A binder for this site had to satisfy a mixed surface, where the backbone of a β-strand offers hydrogen bonds, a neighbouring helix presents aromatic, amide and charged side chains, and a loop joins the two. The target was a putative beta-lactamase-inhibitor-like PepSY-like domain-containing protein from Flavihumibacter sp. ZG627, possibly just one domain of it, and the binder was an 81-residue minibinder. All structures and binding effects described here were computed, not measured.

Target sequence: MSDHEKYEKKEQGIPWVVKQAFNKQYPTATARWEKEDGKYEANFNYLNHKMSVSFEENGNLIESEVEIKNAELPSSALKYIDDHFKGATIKESAKITKVNGEINYEAEVKGKDLIFDASGKFLKEIED

Starting binder: DEIDIEFEVDGNEVEAEQTDDDGEYYAAEVPLEAGTYQIFVGVGDYTKSDILELSADADVVIRVKVKDGEIVEVTIEPVEQ

Here is the predicted structure of the unmutated complex.
């Protein structure tokens, strides 16, 4: 008899406390989950907008992210992108709300995520 | 049949049976006492949840339709609806 090799598939064990926290906020949503760096991210559509919400494994909310139009980025963020990435296309833009109420904006440009504060001041870039 | 299907009632797993020839429909029948239950249906990386309130003891049927590894529809109904 042959044992099938157990090649690891992605674990789908979303902690119960995380599922409960998500269900409390979005009781009827259908979500697609991803695990990254000990965090759990739910991706779903809400009111025709793509959203994601991230949780720690203990169910604590980290932040939410809502896809926005590129034109909804702060004008200073758009200027920064125009100045530093001339001619580049903004692939995606998002508004990030942290659990403490802090607002950031994110724009994906040339395989990088550019992060801006609520006023549109550049904070950092993250490689994708 | 290779798709991970998970039904949970108040965090307890319930075995789902394939009900069609093509692997697009799965169901479970669960006898439940009157009360309030949290239901989760998982298909691969996708989940859908619901709250079920029963005013009387009932057999409850949980059904999911799956297409391309995604949840298309979930229904949760007492048998004597």
């Amino acid at each position: 008899m042959s044992d099938h090799e157990k090649y690891e598939k992605k674990e789908q064990g979303i902690p119960w406390v995380v599922k409960q926290a998500f269900n409390k906020q979005y009781p009827t949503a259908t979500a697609r989950w991803e695990k990254e760096d000990g965090k759990y991210e739910a991706n779903f559509n809400y009111l025709n907008h793509k959203m994601s919400v991230s949780f720690e494994e203990n169910g604590n909310l980290i932040e939410s992210e809502v896809e926005i139009k590129n034109a909804e980025l702060p004008s200073s963020a758009l200027k920064y992108i125009d100045d530093h990435f001339k001619g580049a296309t903004i692939k995606e833009s998002a508004k990030i709300t942290k659990v403490n109420g802090e607002i950031n904006y994110e724009a994906e440009v040339k395989g990088k995520d550019l992060i801006f504060d609520a006023s549109g001041k550049f904070l950092k870039e993250i490689e994708d | 049949d290779e798709i991970d299907i998970e039904f949970e009632v108040d965090g307890n797993e319930v075995e789902a049976e394939q009900t069609d020839d093509d692997g697009e429909y799965y169901a479970a029948e669960v006898p439940l006492e009157a009360g309030t239950y949290q239901i989760f249906v998982g298909v691969g990386d996708y989940t859908k949840s619901d709250i079920l309130e029963l005013s009387a003891d009932a057999d409850v049927v949980i059904r999911v339709k799956v297409k391309d590894g995604e949840i298309v529809e979930v229904t949760i109904e007492p048998v004597e609806q």

In the starting model, the binder's fifth strand ran along the target's strand, with backbone hydrogen bonds from binder Asp45 to target Trp33 and from binder Thr47 to target Ala31. Binder Gln38 and Phe40 rested against the target's helix, and binder Glu8 formed a salt bridge with its Lys19. A script chose the substitutions, and each design was compared with its parent, the best design up to that point.

Glutamine in place of the binder's Glu8 was a predicted loss for binding. In the parent, this first-strand glutamate paired with target Lys19, whereas the variant could not be placed reliably on the target. Glutamine keeps nearly the same shape without the charge, which suggested that the charge mattered.

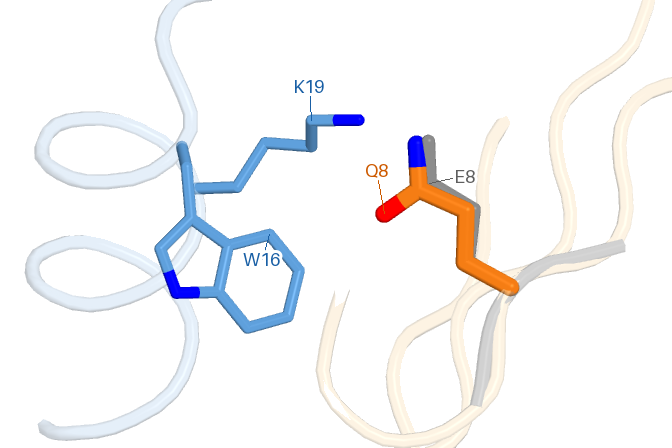
Glutamine in place of Glu8 near target Trp16 and Lys19, with the old side chain gray, the new one orange and the target's residues blue. Here and below, any dashes link polar atoms that lie close in one sampled model; the text goes by what most predictions agree on, which may be fewer bonds.

Relative to the parent, threonine in place of Phe40 made a poorer predicted binder. From the fourth strand, the phenyl ring had lain against target Trp16, Lys19 and Asn23, and without it no dependable binding arrangement emerged. A small, polar threonine probably could not cover that stretch of helix.

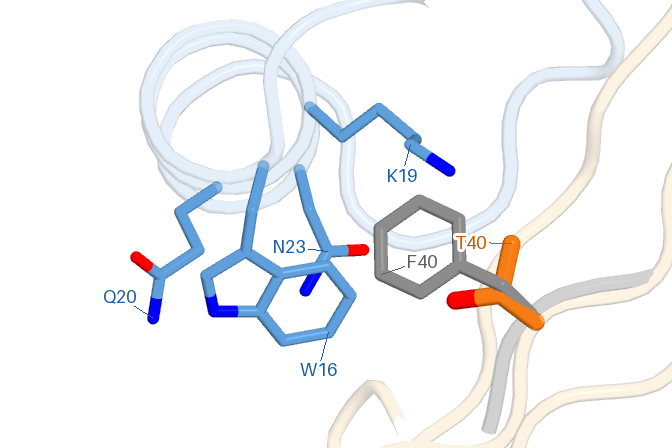
Threonine in place of Phe40, with target Trp16, Lys19, Gln20 and Asn23.

The design with leucine in place of Tyr46 performed on a par with the parent in the prediction. Both side chains, on the fifth strand, leaned against target Arg32. In the variant, binder Asp45 also touched that arginine and binder Glu70 formed a salt bridge with it, for no net benefit. Tyrosine's ring and hydroxyl seemed dispensable, and the parent was kept.

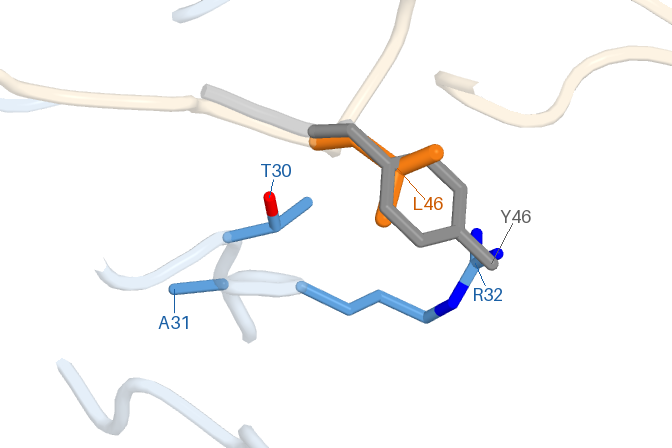
Leucine in place of Tyr46, with target Thr30, Ala31 and Arg32.

Glycine in place of Asp4 read as a large loss in predicted affinity. This binder loop residue had only grazed target Lys9, yet the variant's position on the target became uncertain. So slight a contact did not explain the result, though lost negative charge or a looser backbone may have contributed.

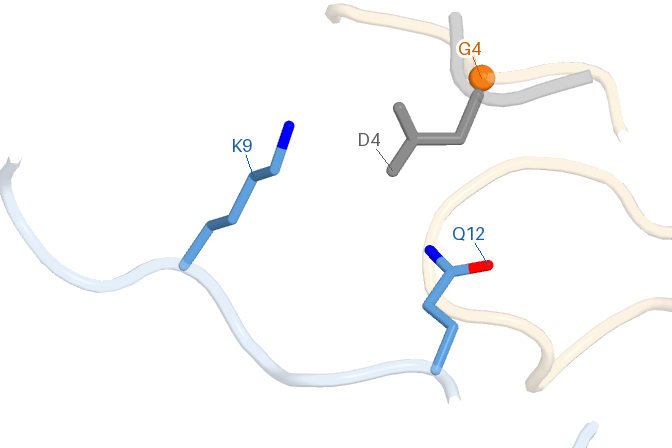
Glycine in place of Asp4, with target Lys9 and Gln12.

Methionine in place of Glu8 weakened predicted binding. The model no longer settled on a trustworthy complex. Methionine is long and flexible enough to lie beside a lysine but cannot form a salt bridge, so the outcome again pointed to the charge pairing with target Lys19.

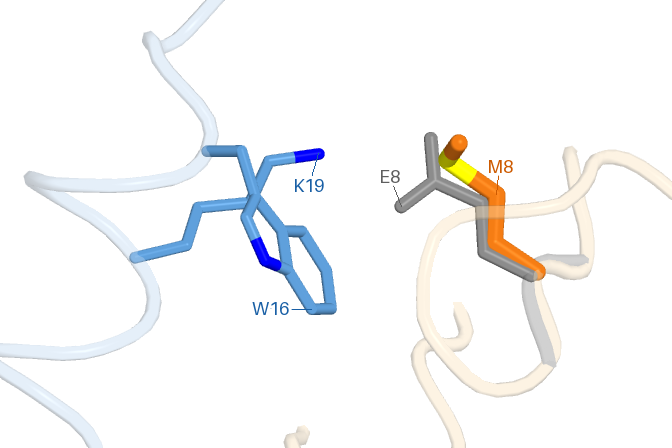
Methionine in place of Glu8, with target Trp16 and Lys19.

Glutamine in place of Glu6 registered as roughly neutral for predicted affinity. The first-strand glutamate had been at the very edge of contact with target Lys19, and the glutamine made no consistent contact. Binder Ser49 also lost its hydrogen bond to the backbone of target Pro27. This peripheral charge appeared to contribute little.

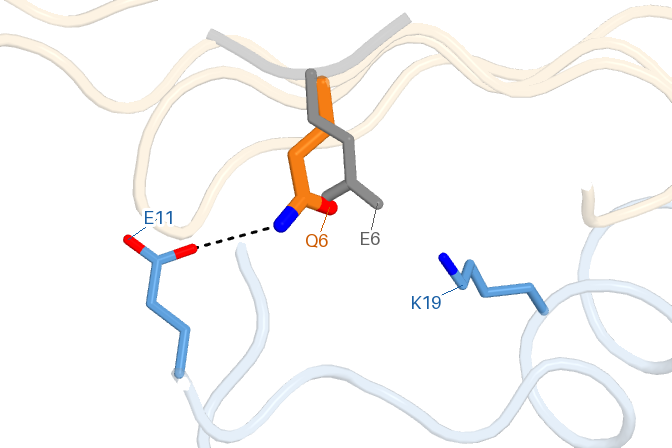
Glutamine in place of Glu6, with target Glu11 and Lys19.

Aspartate in place of Glu6 made no real difference to predicted binding. The shorter acid did form a salt bridge with target Lys19, which the glutamate had only brushed. The lysine already had binder Glu8 as a partner, and an added pair from this position may have barely repaid the cost of displacing water. Glu6 was retained.

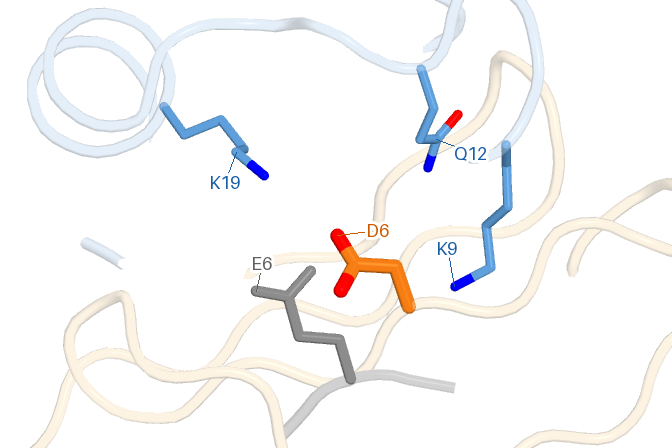
Aspartate in place of Glu6, with target Lys9, Gln12 and Lys19.

Compared with the parent, aspartate in place of Ser49 made a far poorer predicted binder. The fifth-strand serine had nestled against target Asn23, hydrogen-bonding to it and to the backbone of Pro27. The variant had no reliable docking position. Aspartate ordinarily cannot donate a side-chain hydrogen bond, and its charge would probably be repelled by backbone carbonyls in the target's loop.

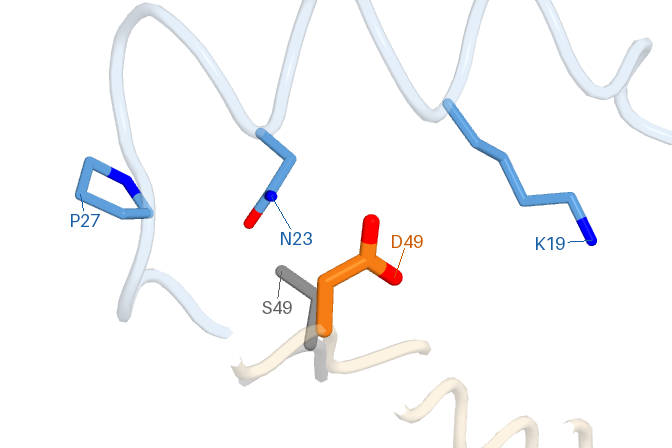
Aspartate in place of Ser49, with target Lys19, Asn23 and Pro27.

The design with asparagine in place of Ser49 was predicted to outperform the parent. Asparagine kept the serine's interactions with target Asn23 and Pro27, reached the backbone of Tyr26, and added a backbone-to-backbone hydrogen bond with Ala29. Binder Phe40 lost touch with target Trp16, and binder Lys48 lost its bond to the backbone of target Thr28. Asparagine is about the size of aspartate, so its neutral, hydrogen-donating amide was the likely advantage. This design became the parent.

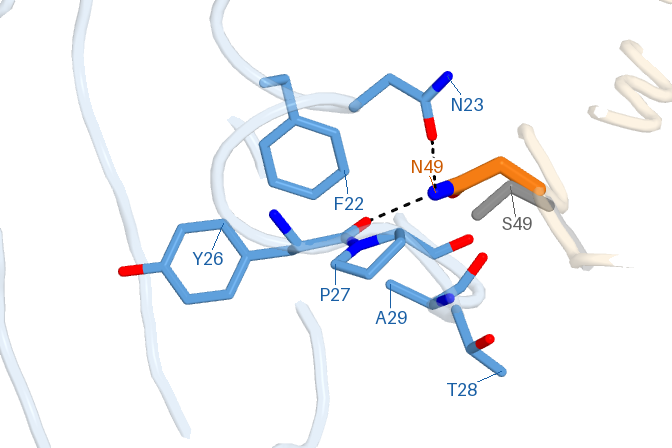
Asparagine in place of Ser49, with target Phe22, Asn23 and the stretch from Tyr26 to Ala29.

Tyrosine in place of Lys48 came out as a large drop in computed affinity. The fifth-strand lysine had rested on target Thr30, while the tyrosine found no lasting contact. The binder shifted on the target, and its Asn49 lost the hydrogen bond to the backbone of target Pro27. A broad, stiff ring may have fitted poorly where a slender chain had lain.

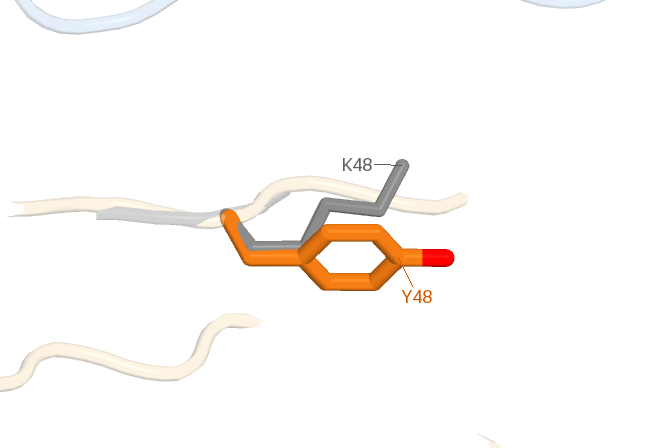
Tyrosine in place of Lys48 on the binder.

Tyrosine in place of Glu13 greatly weakened predicted binding. This glutamate, on the binder's second strand, had no steady partner on the target, yet the variant could not be docked with any certainty. The contacts offered no explanation.

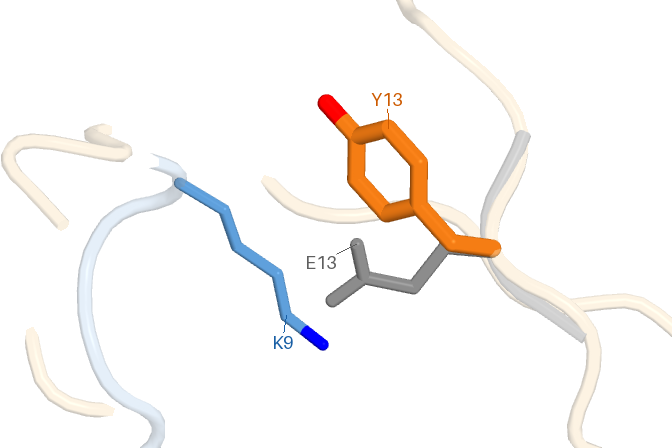
Tyrosine in place of Glu13, with target Lys9.

Alanine in place of Glu8 registered as a predicted affinity loss. Here a complex was still modelled, but the salt bridge to target Lys19 was gone and the methyl group made no persistent contact. Three neutral replacements of different shapes had now fallen short, supporting a need for the carboxylate.

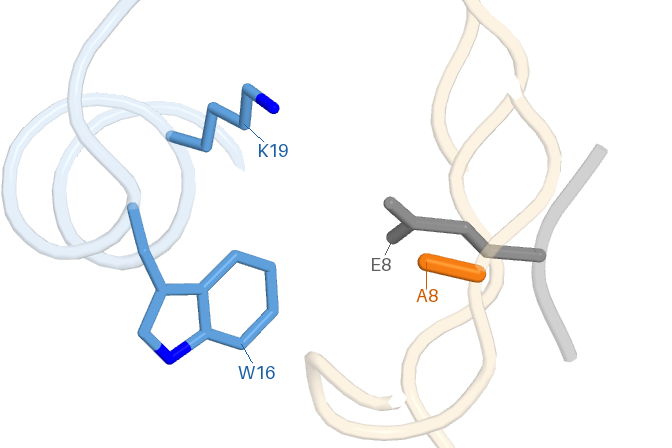
Alanine in place of Glu8, with target Trp16 and Lys19.

Isoleucine in place of Glu13 was a large predicted loss for binding. As with tyrosine, the binder's placement became unreliable although no regular contact had been removed. Both substitutions exchanged an acid for a largely hydrophobic group, so an effect on the binder's own fold or on longer-range attraction was conceivable, but neither was established.

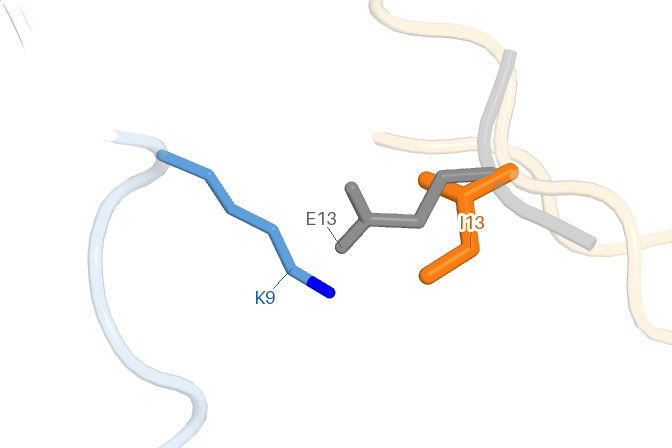
Isoleucine in place of Glu13, with target Lys9.

Relative to the parent, arginine in place of Glu8 made a much poorer predicted binder. The salt-bridging acid was gone and no credible complex was obtained. The penalty was steeper than for the neutral replacements, as would be expected if a positive side chain repelled target Lys19.

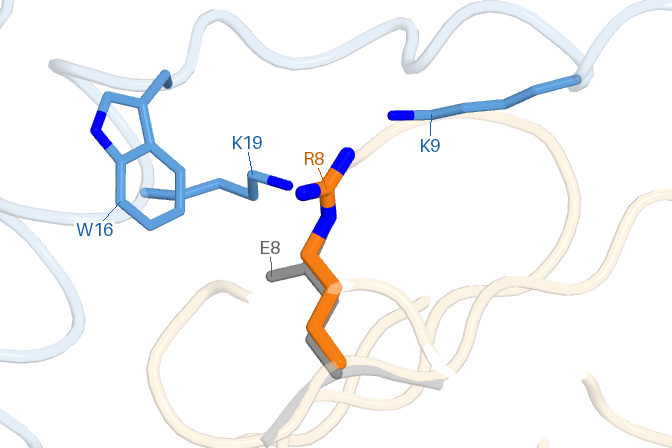
Arginine in place of Glu8, with target Lys9, Trp16 and Lys19.

The design with glutamate in place of Gly42 performed better than the parent in the prediction. The fourth-strand glycine had made no regular contact, whereas glutamate formed a salt bridge with target Lys19. Binder Phe40 gained contact with target Trp16 and Asn23, and the backbone of binder Asp50 hydrogen-bonded to that asparagine. Unlike aspartate at position 6, this acid came with closer packing on the helix, and replacing glycine may also have steadied the strand. The substitution was carried forward alongside Asn49.

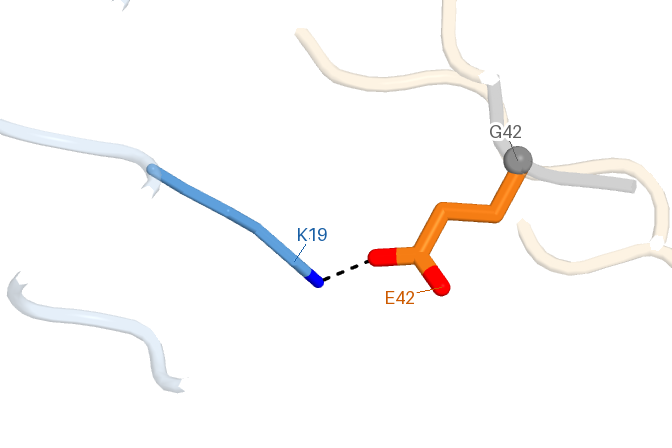
Glutamate in place of Gly42, with target Lys19.

Histidine in place of Lys48 read as a large loss in predicted affinity. In this parent the lysine hydrogen-bonded to target Thr28 and lay against Thr30, while the variant had no well-defined binding position. Together with the tyrosine result, this suggested that a ring could not supply lysine's flexible reach, although the loss of positive charge could also have mattered.

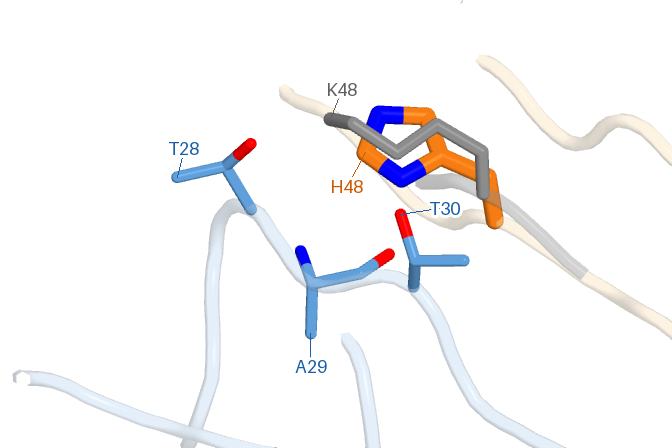
Histidine in place of Lys48, with target Thr28, Ala29 and Thr30.

Tryptophan in place of Tyr46 strengthened predicted binding. Tyrosine had touched only target Arg32, while the larger indole spread across Thr30, Ala31 and Arg32. Leucine, which likewise reached only the arginine, had matched tyrosine in an earlier parent, so the wider coverage of the target's strand was the likely source of the gain. This design became the parent.

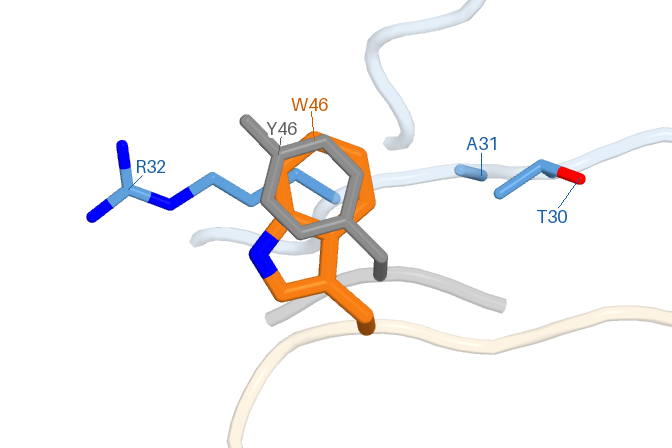
Tryptophan in place of Tyr46, with target Thr30, Ala31 and Arg32.

Tryptophan in place of Phe40 registered as a large predicted affinity loss. Phenylalanine had contacted target Trp16, Lys19 and Asn23, but tryptophan kept only Asn23, and the binder moved. Binder Gln38 left target Trp16, Glu42 lost its salt bridge to target Lys19, and Trp46 came away from target Thr30. With threonine apparently too small and tryptophan too bulky, this spot seemed well matched to a phenyl ring.

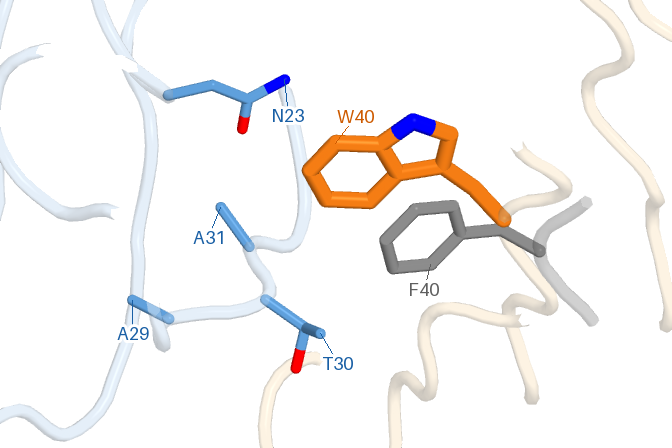
Tryptophan in place of Phe40, with target Asn23, Ala29, Thr30 and Ala31.

Isoleucine in place of Asn49 was a severe predicted loss for binding. In the parent, asparagine sat against target Phe22 and Asn23 and hydrogen-bonded to Asn23 and the backbones of Tyr26, Pro27 and Ala29. The variant could not be positioned dependably. Its branched hydrocarbon side chain offered no hydrogen bonds and probably left those polar groups unsatisfied.

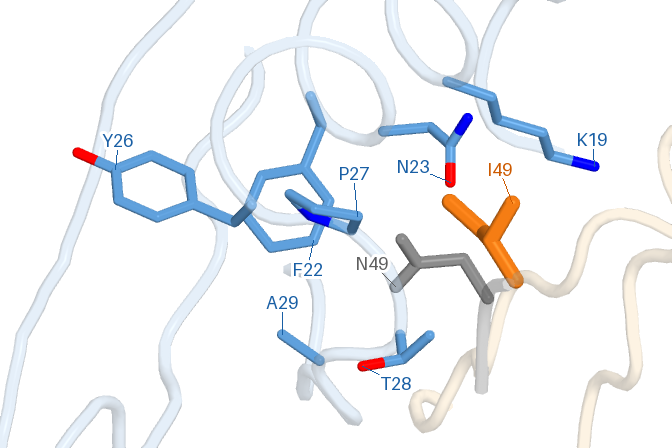
Isoleucine in place of Asn49, with target Phe22, Asn23, Tyr26, Pro27 and Ala29.

The best design overall carried asparagine in place of Ser49, glutamate in place of Gly42 and tryptophan in place of Tyr46. It was predicted to bind far better than the starting design, and its interface was modelled with confidence.

Final binder: DEIDIEFEVDGNEVEAEQTDDDGEYYAAEVPLEAGTYQIFVEVGDWTKNDILELSADADVVIRVKVKDGEIVEVTIEPVEQ

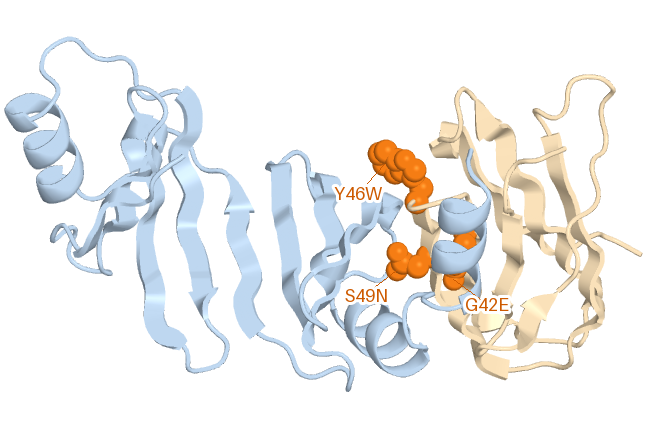
The whole final complex, with the target pale blue, the binder pale orange and the side chains that differ from the start as orange spheres.

Along the target's strand, the predictions favored a binder that paired its backbone with Ala29, Ala31 and Trp33 and laid a broad aromatic side chain, tryptophan at binder position 46, over Thr30 to Arg32. Beside it, position 48 did best with flexible lysine. Where the target's helix turned into the loop, position 49 called for a neutral hydrogen-bond donor, with asparagine preferred to serine. On the helix itself, the predictions favored phenylalanine at binder position 40 against Trp16, Lys19 and Asn23, and glutamates at positions 8 and 42 to pair with Lys19. Position 6 was indifferent to the changes tried.

The predictions disfavored neutralizing or, especially, reversing the charge at binder position 8, a much smaller or a larger side chain at 40, rings at 48, and an acid or a branched hydrophobe at 49. They also favored keeping the binder's Asp4 and Glu13, whose replacement was costly even though they made little or no contact with the target.